# Mutating an antibody Fv against a Bradyrhizobium DUF1376 protein

The site on this DUF1376 domain-containing protein from Bradyrhizobium posed a problem of mixed chemistry. Aspartates, arginines and histidines lay among phenylalanines and exposed backbone, so a binder had to cover nonpolar surface while compensating polar groups for the water it displaced.

Target sequence: MVKLPWFPIHVGDYLADTGHLSPAQHGAYMLLLLHSWKTGALADDDEQLANITRMTADEWRANRATLLRFFHKDCNEGWRSARLEHERQRAQETSQRRSLAGSKGGTKSAMNRLLKK

Starting Fv: VH: QVQLQESGPGLVKPSETLSLTCTVSGYSISGGDYWGWIRQPPGKGLEWIGSIFYTGYSSYNPSLKTRVTISVDTSKNQFSLKLSSVTAADTAVYYCARLIWSISPSSPLINRILEIWGQGTMVTVSS VL: QSALTQPPSASGSPGQSVTISCTGTSSDIGYYNYVSWYQQHPGKAPKLMIYEVSKRHSGVPDRFSGSKSGNTASLTVSGLQAEDEADYYCSSRAYGAYRVFGGGTKLTVL

Computed backbone of the complex, before any changes:
């Protein structure tokens, strides 16, 4: 499994989707994304989520609905970011193409380009 | 249930400002959805104008951006449209709408969906 | 910068199926499921029919269905009825959090 220490932030898309967030909420959202990238999901546990976002329990409760609307709950496994799952899938596809190209040399890279849509 | 009603002058003179208000009933405008304006010139298609979130965050069609202001008044459960420097080309039926939004694996960016529309109000720009 | 292209008209007889196309780019149609479809009868406001390409809004009959292939989304109306005569618009997300519409298709029931 490919494991990257980074993911891209698409500037225009981020700004378009998060314009209703306050600066404090942007910071909290970034921390949730960073932890979700590392773990794949966020536990549905208010104490853990408050710690991740560096909020008090009361601050987290006031912001929970706004922030978790960017995530979806996966059958008692916790909260997942569709955006990050998409980026993770892209990273795995890129690694698979590079592995194929490296093992087969230049003639195979032309074949791989023909198979792409 | 949720209802939206446009109101404002039906006749506006060229070069003046078109001003409309949408009144929302059966749902709080601060309920976490977006609120939009769409227009339709007579016999023509739909054109997106813009949207607003109750905190004041707005976005606009680039072709109208320099002339459009959308605002919200949460105490009256209303949002409004102002379109400055109007011409005959701005003659249209103007609709307000509730925009629900979601995010999912197949739609990883916000997809704003015009769930509920007002009945529309005709605005004519004529001298 | 994208535009959604619809045929200006479509027609069918009662009981037949009609498909209305909506063509855009990979960024507005192809990659993700942002397309929605609206029905508009004369003198009335548009009504949401389909969202996320293929999901029917509450109360919409199952004879309305949506799909996509590549950069083209499609609305199919099966078992065509007289009340289906209306204008149909597709819409999708564009840059900067605004929406674009197709030019509309007038569906005539013969």
């Amino acid at each position: 499994m490919v494991k990257l220490p980074w993911f891209p932030i698409h500037v225009g898309d981020y700004l378009a989707d998060t314009g209703h967030l306050s600066p404090a909420q942007h910071g909290a959202y970034m921390l949730l994304l960073l932890h979700s990238w590392k773990t794949g999901a966020l536990a549905d546990d208010d104490e853990q989520l408050a710690n991740i976002t560096r909020m008090t329990a009361d601050e987290w409760r006031a912001n929970r609905a706004t922030l978790l609307r960017f995530f979806h709950k996966d059958c008692n496994e916790g909260w997942r970011s569709a955006r990050l799952e998409h980026e993770r899938q892209r990273a795995q596809e890129t690694s698979q193409r590079r592995s194929l190209a490296g093992s087969k040399g230049g003639t195979k890279s032309a074949m791989n380009r023909l198979l792409k849509k | 249930q949720v209802q939206l009603q446009e109101s404002g002058p039906g006749l506006v003179k060229p070069s003046e400002t078109l001003s409309l208000t949408c009144t929302v009933s059966g749902y709080s405008i601060s309920g976490g959805d977006y609120w939009g304006w769409i227009r339709q010139p007579p016999g023509k298609g739909l054109e997106w104008i813009g949207s607003i979130f109750y905190t004041g965050y707005s976005s606009y069609n680039p072709s109208l951006k320099t002339r459009v202001t959308i605002s919200v008044d949460t105490s009256k459960n209303q949002f409004s449209l102002k379109l400055s420097s109007v011409t005959a080309a701005d003659t249209a039926v103007y609709y307000c709408a509730r925009l629900i939004w979601s995010i999912s694996p197949s739609s990883p960016l916000i997809n704003r969906i015009l769930e509920i529309w007002g009945q529309g109000t005709m605005v004519t720009v004529s001298s | 910068q994208s535009a959604l292209t619809q045929p200006p008209s479509a027609s069918g007889s009662p009981g037949q199926s009609v498909t209305i196309s909506c063509t855009g780019t990979s960024s507005d149609i192809g990659y993700y499921n942002y397309v929605s479809w609206y029905q508009q009868h004369p003198g009335k406001a548009p009504k949401l029919m389909i969202y996320e390409v293929s999901k029917r809004h509450s109360g919409v009959p199952d004879r309305f269905s949506g799909s996509k292939s590549g950069n083209t989304a499609s609305l199919t109306v099966s078992g065509l009825q007289a009340e289906d005569e209306a204008d149909y618009y597709c819409s999708s997300r564009a840059y900067g959090a605004y929406r674009v519409f197709g030019g509309g298709t007038k569906l005539t029931v013969l």

All structures and outcomes here were predicted by a model, and experiments might show different effects on binding. Numbering is sequential along each chain; binder residues carry VH or VL, and unprefixed residues belong to the target. Each trial modified the incumbent, the best design up to that point, and was compared with it.

## Trial 1: VH W101Q

VH W101, in CDR-H3, lay against R69 and hydrogen-bonded to it through its own backbone. With glutamine there, the Fv was predicted to bind more weakly, and the starting design stayed. The mutant could not be placed reliably on the target, so no contacts were available to explain the result.

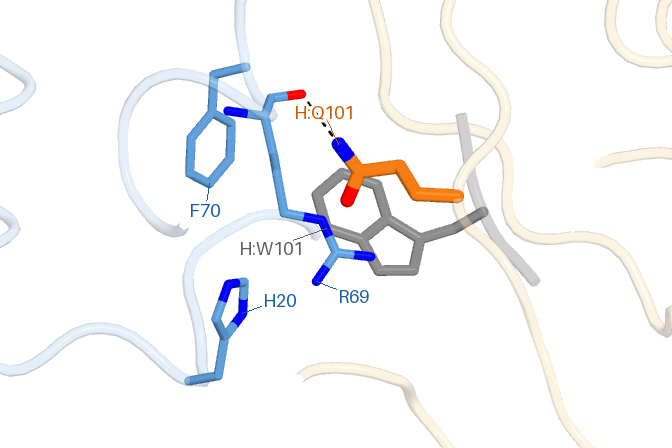
VH W101Q, with the old side chain gray, the new one orange and target H20, R69 and F70 blue. Only one of the repeated predictions is pictured each time, with dashes for its possible hydrogen bonds; the text follows the consensus of the predictions, so the two can differ.

## Trial 2: VH Y34F + VH F53Y + VH I110V

VH Y34 hydrogen-bonded to H20, VH F53 rested against H20, and VH I110 met D17 through packing and a backbone hydrogen bond. The combination was computed to be favorable and became the incumbent.

Both new rings packed against H20, while VH V110 kept the D17 contacts and added F70. VH W101 gained contact with H20 and now bonded to the backbone of R69. Better enclosure of H20 may have helped, but no single mutation could be credited.

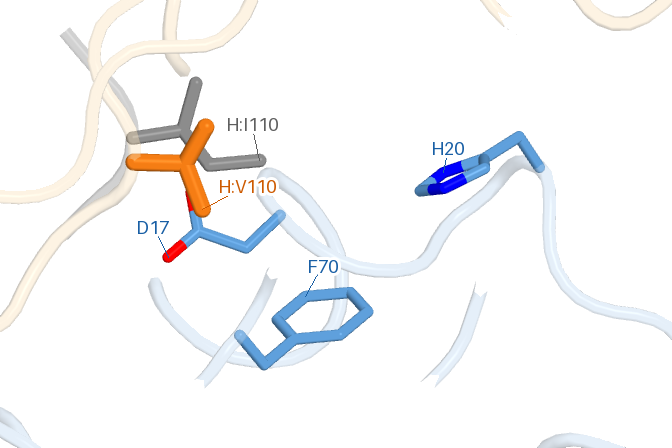
VH I110V beside target D17, H20 and F70.

## Trial 3: VH V110F

Phenylalanine replaced VH V110, which touched D17 and F70. This variant was expected to be a weaker binder and was dropped. The ring kept those contacts and reached R69, but VH W101 lost its F70 contact and R69 hydrogen bond, and VH R112 lost its bond to the D17 backbone. The extra bulk probably crowded these neighbors.

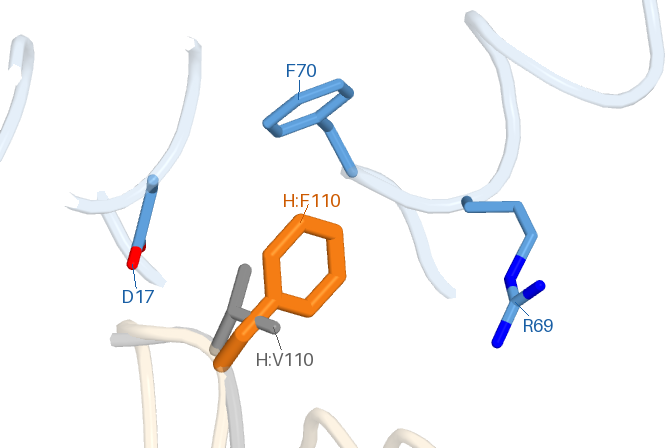
VH V110F with target D17, R69 and F70.

## Trial 4: VH Y53S

VH Y53, a CDR-H2 ring lying on H20, was reduced to serine. Predicted binding was far weaker, so tyrosine stayed. The serine and VH T55 both touched H20 and bonded to the G19 backbone, but VH Y57 lost contact with H20. Small polar groups apparently could not replace aromatic cover around the histidine.

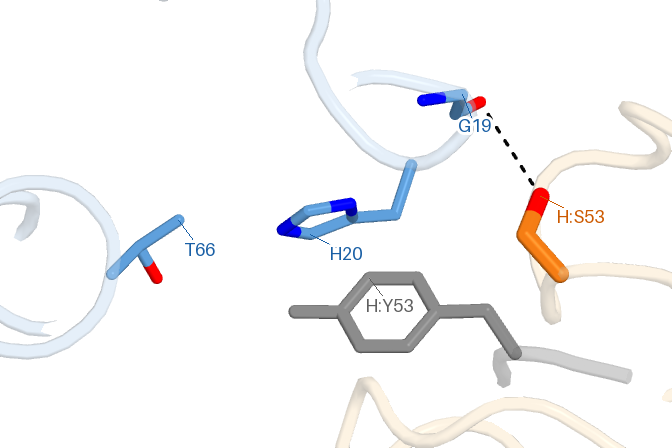
VH Y53S near target G19, H20 and T66.

## Trial 5: VH L109G

VH L109 in CDR-H3 pressed against D13, and glycine removed its side chain. The resulting Fv was predicted to bind more tightly and became the incumbent.

Glycine only grazed D17 and R83, but VH I103 reached F71, VH R112 bonded to the A16 backbone, and VL Y31 bonded to R83. The salt bridge from VH D33 to R69 was lost, as were the D17 hydrogen bond and F70 contact of VH V110. Removing a greasy group from beside a carboxylate, or freeing the loop to settle differently, may have outweighed those losses.

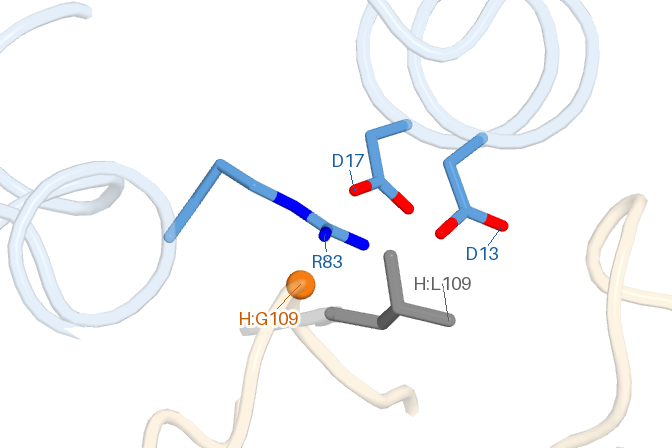
VH L109G with target D13, D17 and R83.

## Trial 6: VH I103V + VL Y31R + VL Y95S

VH I103 touched F70 and F71, VL Y31 bonded to R83, and VL Y95 covered G12 and D13 while bonding to the G12 backbone. Predicted binding was about unchanged, and the incumbent stayed.

Valine kept only F70 and serine made no lasting contact. VL R31, however, engaged H10 and formed a salt bridge with D13, and VH V110 regained its D17 hydrogen bond. Polar gains plausibly offset lost packing.

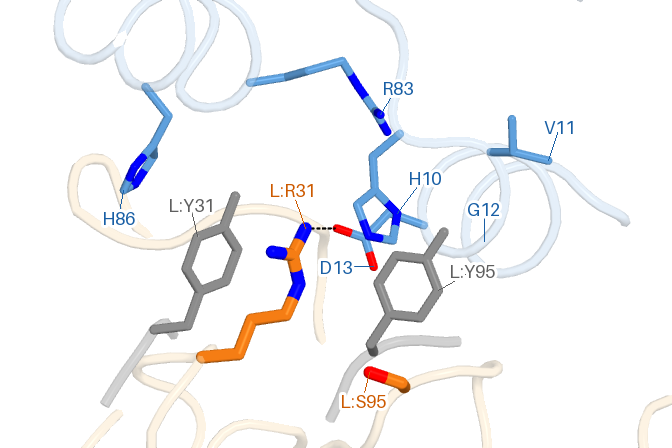
VL Y31R + VL Y95S with target H10, G12, D13 and R83.

## Trial 7: VH Y57F + VH G109F + VH R112K

VH Y57 covered G19 and H20, VH G109 hardly met the target, and VH R112 bonded to the backbone of A16 and D17. By the score, this set was far inferior to the incumbent.

VH F57 preserved its packing and VH F109 reached H10 and D13, but lysine merely brushed A16. VL Y31 and VL Y32 lost hydrogen bonds. Both the missing guanidinium and the renewed bulk at VH 109 were plausible causes.

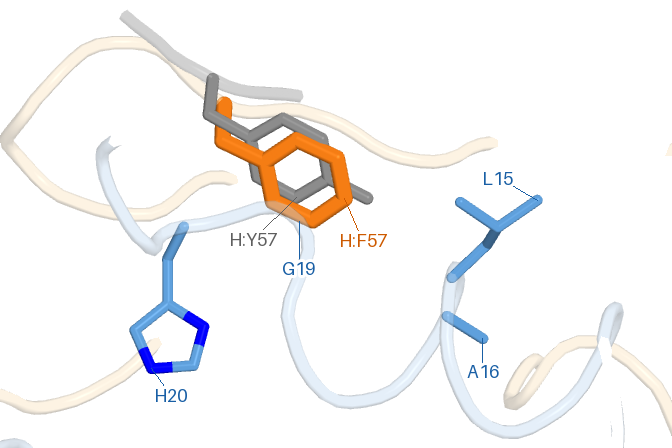
VH Y57F beside target L15, A16, G19 and H20.

## Trial 8: VH W101K + VH S107W + VL Y31Q

VH W101 spanned H20, R69 and F70, VH S107 skimmed A82, and VL Y31 bonded to R83. Together the mutations were computed to be strongly unfavorable and were discarded.

Lysine touched only R69, a like charge. The new tryptophan still only skimmed A82, and glutamine gave up the R83 bond. Losing the indole at VH 101 probably mattered, though this trial did not isolate it.

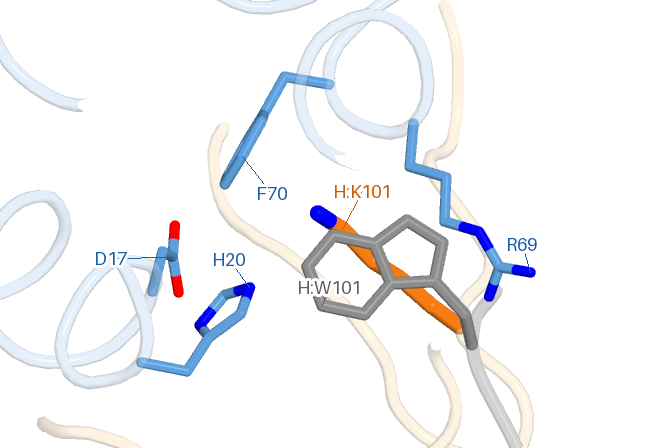
VH W101K with target D17, H20, R69 and F70.

## Trial 9: VH W101I + VL Y95D + VL A97N

VH W101 bridged H20, R69 and F70; in CDR-L3, VL Y95 lay over G12 and D13, and VL A97 over A16. The mutant was expected to be a much weaker binder and was not kept.

The Fv shifted on the target. Isoleucine retained R69 and F70 but missed H20, and asparagine added a bond to the A16 backbone. VL D95 sat near D13, suggesting that charge repulsion compounded the lost aromatic packing.

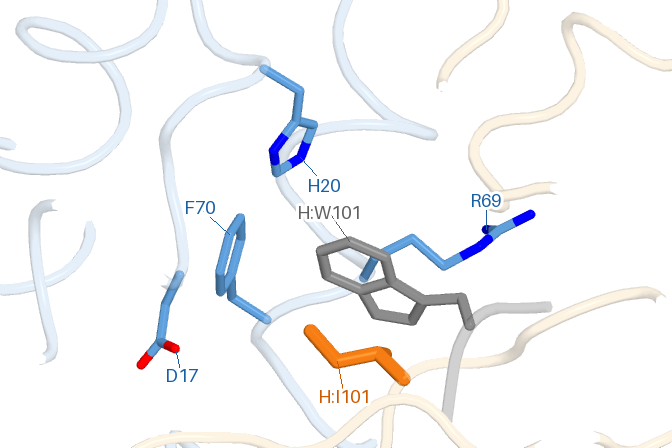
VH W101I among target D17, H20, R69 and F70.

## Trial 10: VH W101Q

Glutamine again replaced VH W101, which in this incumbent packed against H20, R69 and F70 and bonded to the R69 backbone. The Fv was predicted to bind far more weakly, and tryptophan stayed. Glutamine preserved the hydrogen bond but none of the packing, which pointed to the broad ring surface as tryptophan's main contribution. A restored salt bridge from VH D33 to R69 did not compensate.

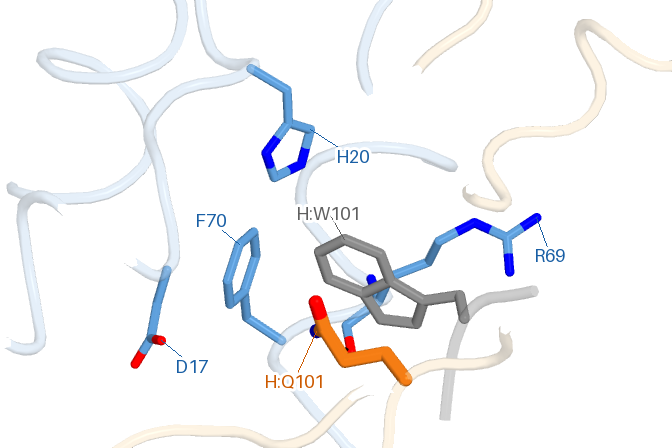
VH W101Q beside target D17, H20, R69 and F70.

## Trial 11: VH P108T + VH G109R + VL G96S

VH P108 rested on R83, while VH G109 lightly touched D17 and R83, and VL G96 grazed G12, D13 and A16. The computed effect was highly unfavorable, leaving the incumbent in place.

Threonine contacted R83 and H86, arginine paired with D13, and serine found no stable partner. The contacts that VH I103, VH R112 and VL Y31 had gained in trial 5 disappeared, suggesting that loop fit mattered more than an added salt bridge.

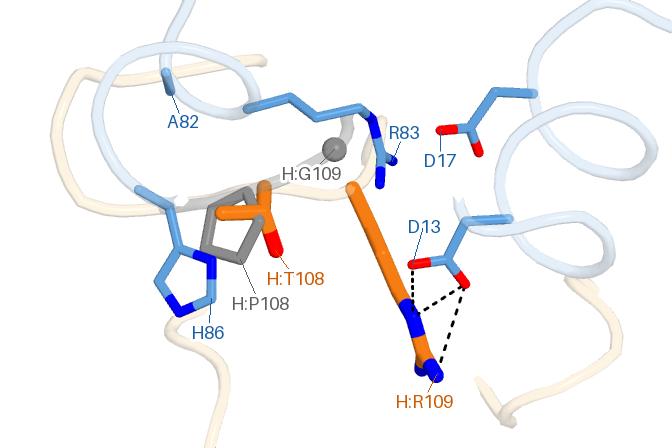
VH P108T + VH G109R with target D13, D17, A82, R83 and H86.

## Trial 12: VH R112L

VH R112, a hydrogen-bond donor to the backbone of A16 and D17, became leucine. The mutant was inferior by the score and was set aside. Leucine made no persistent contact, probably because its shorter, nonpolar side chain had nothing to offer those carbonyls.

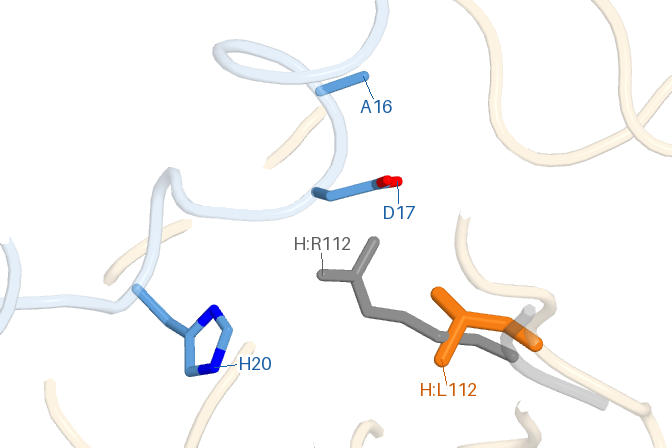
VH R112L near target A16, D17 and H20.

## Trial 13: VH P108L

Leucine replaced VH P108, which lay against R83. Weaker binding was predicted, so proline remained. Leucine settled on H86 instead, while VH R112 lost its bond to A16 and VL Y95 its bond to G12. Proline's rigid ring may have held CDR-H3 in a shape that supported contacts from both chains.

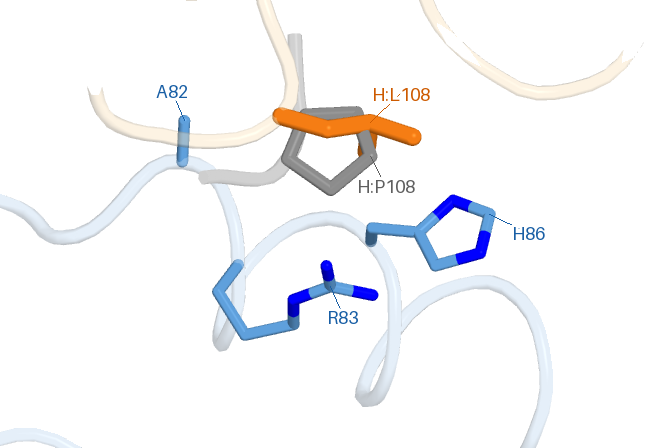
VH P108L beside target A82, R83 and H86.

## Trial 14: VH Y53F + VH I103P + VL Y95D

VH Y53 contacted H20, VH I103 lay on F70 and F71, and VL Y95 covered G12 and D13. This design was expected to be a far weaker binder and was dropped.

Phenylalanine stayed on H20, but proline only brushed R69, and aspartate scarcely reached H10. Lost packing on separate patches was a likely cause, though the individual effects were unresolved.

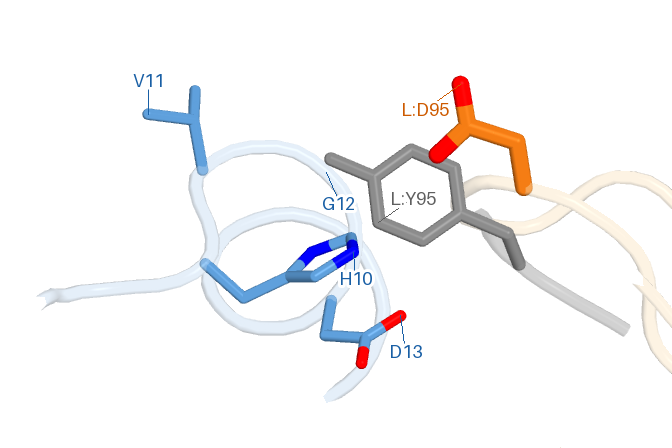
VL Y95D with target H10, V11, G12 and D13.

## Trial 15: VH G32L + VH V110S + VL A97M

The backbone of VH G32 bonded to R69, VH V110 leaned on D17, and VL A97 touched A16. These mutations were computed to be unfavorable and were not carried forward.

Leucine added packing on A65 and R69, serine hydrogen-bonded to D17, and methionine stayed on A16. However, VH I103 left F71, VH P105 left H72, and VL Y31 lost its R83 bond, which may have cost more than the local gains returned.

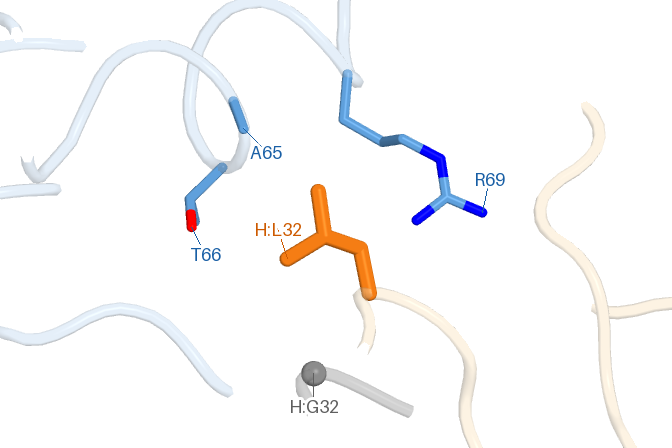
VH G32L near target A65, T66 and R69.

## Trial 16: VH F34H + VH G109Y + VL R93N

VH F34 sat against H20, VH G109 grazed D17 and R83, and VL R93 formed salt bridges with D13 and D17. The variant was far inferior by the score, and the incumbent stayed. No dependable model of the complex emerged, so blaming lost charge pairing or crowding by tyrosine remained conjecture.

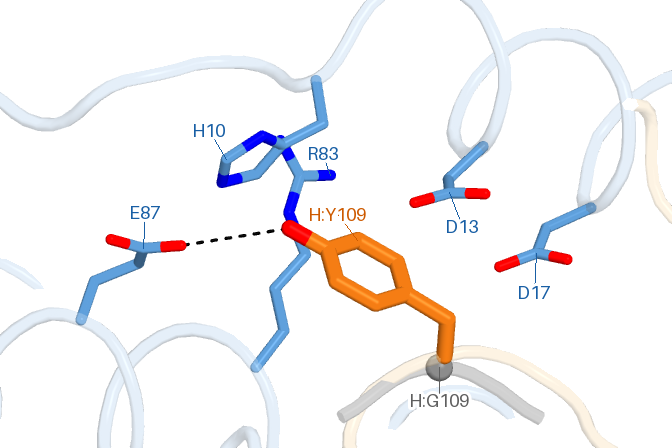
VH G109Y with target H10, D13, D17, R83 and E87.

## VH Y34F + VH F53Y + VH L109G + VH I110V

The best design combined the mutations of trials 2 and 5: VH: QVQLQESGPGLVKPSETLSLTCTVSGYSISGGDFWGWIRQPPGKGLEWIGSIYYTGYSSYNPSLKTRVTISVDTSKNQFSLKLSSVTAADTAVYYCARLIWSISPSSPGVNRILEIWGQGTMVTVSS VL: QSALTQPPSASGSPGQSVTISCTGTSSDIGYYNYVSWYQQHPGKAPKLMIYEVSKRHSGVPDRFSGSKSGNTASLTVSGLQAEDEADYYCSSRAYGAYRVFGGGTKLTVL

It was predicted to bind much more tightly than the starting Fv, with moderate confidence in the modelled interface.

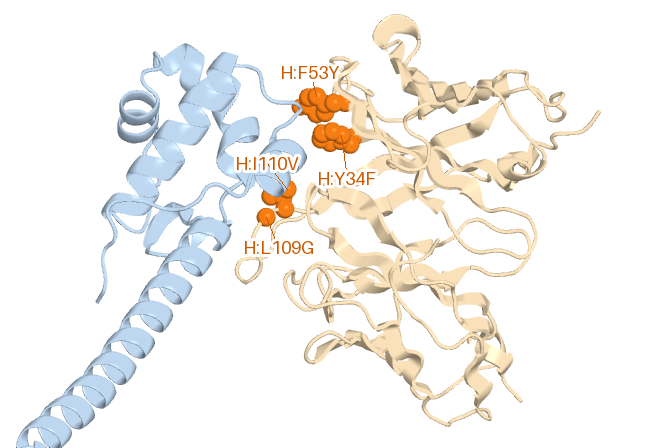
The final complex, with the target pale blue, the binder pale orange and the side chains changed from the start as orange spheres.

## What the predictions favored

The predictions favored aromatic cover around H20 from VH F34, VH Y53 and VH Y57, with VH W101 linking that patch to R69 and F70. Single mutations supported the large rings at VH 53 and VH 101 most clearly. They also favored proline at VH 108, glycine over leucine at VH 109, compact valine over phenylalanine at VH 110, and arginine at VH 112 to reach the backbone of A16 and D17.

Less direct evidence, from contacts and combined mutations, supported nonpolar VH I103 on F70 and F71, positive VL R93 against D13 and D17, and VL Y95 over G12 and D13. The changes to avoid were shrinking the central rings, adding bulk at VH 109 or VH 110, and probably placing an acid at VL 95. New salt bridges and hydrogen bonds were generally a poor trade for established aromatic packing.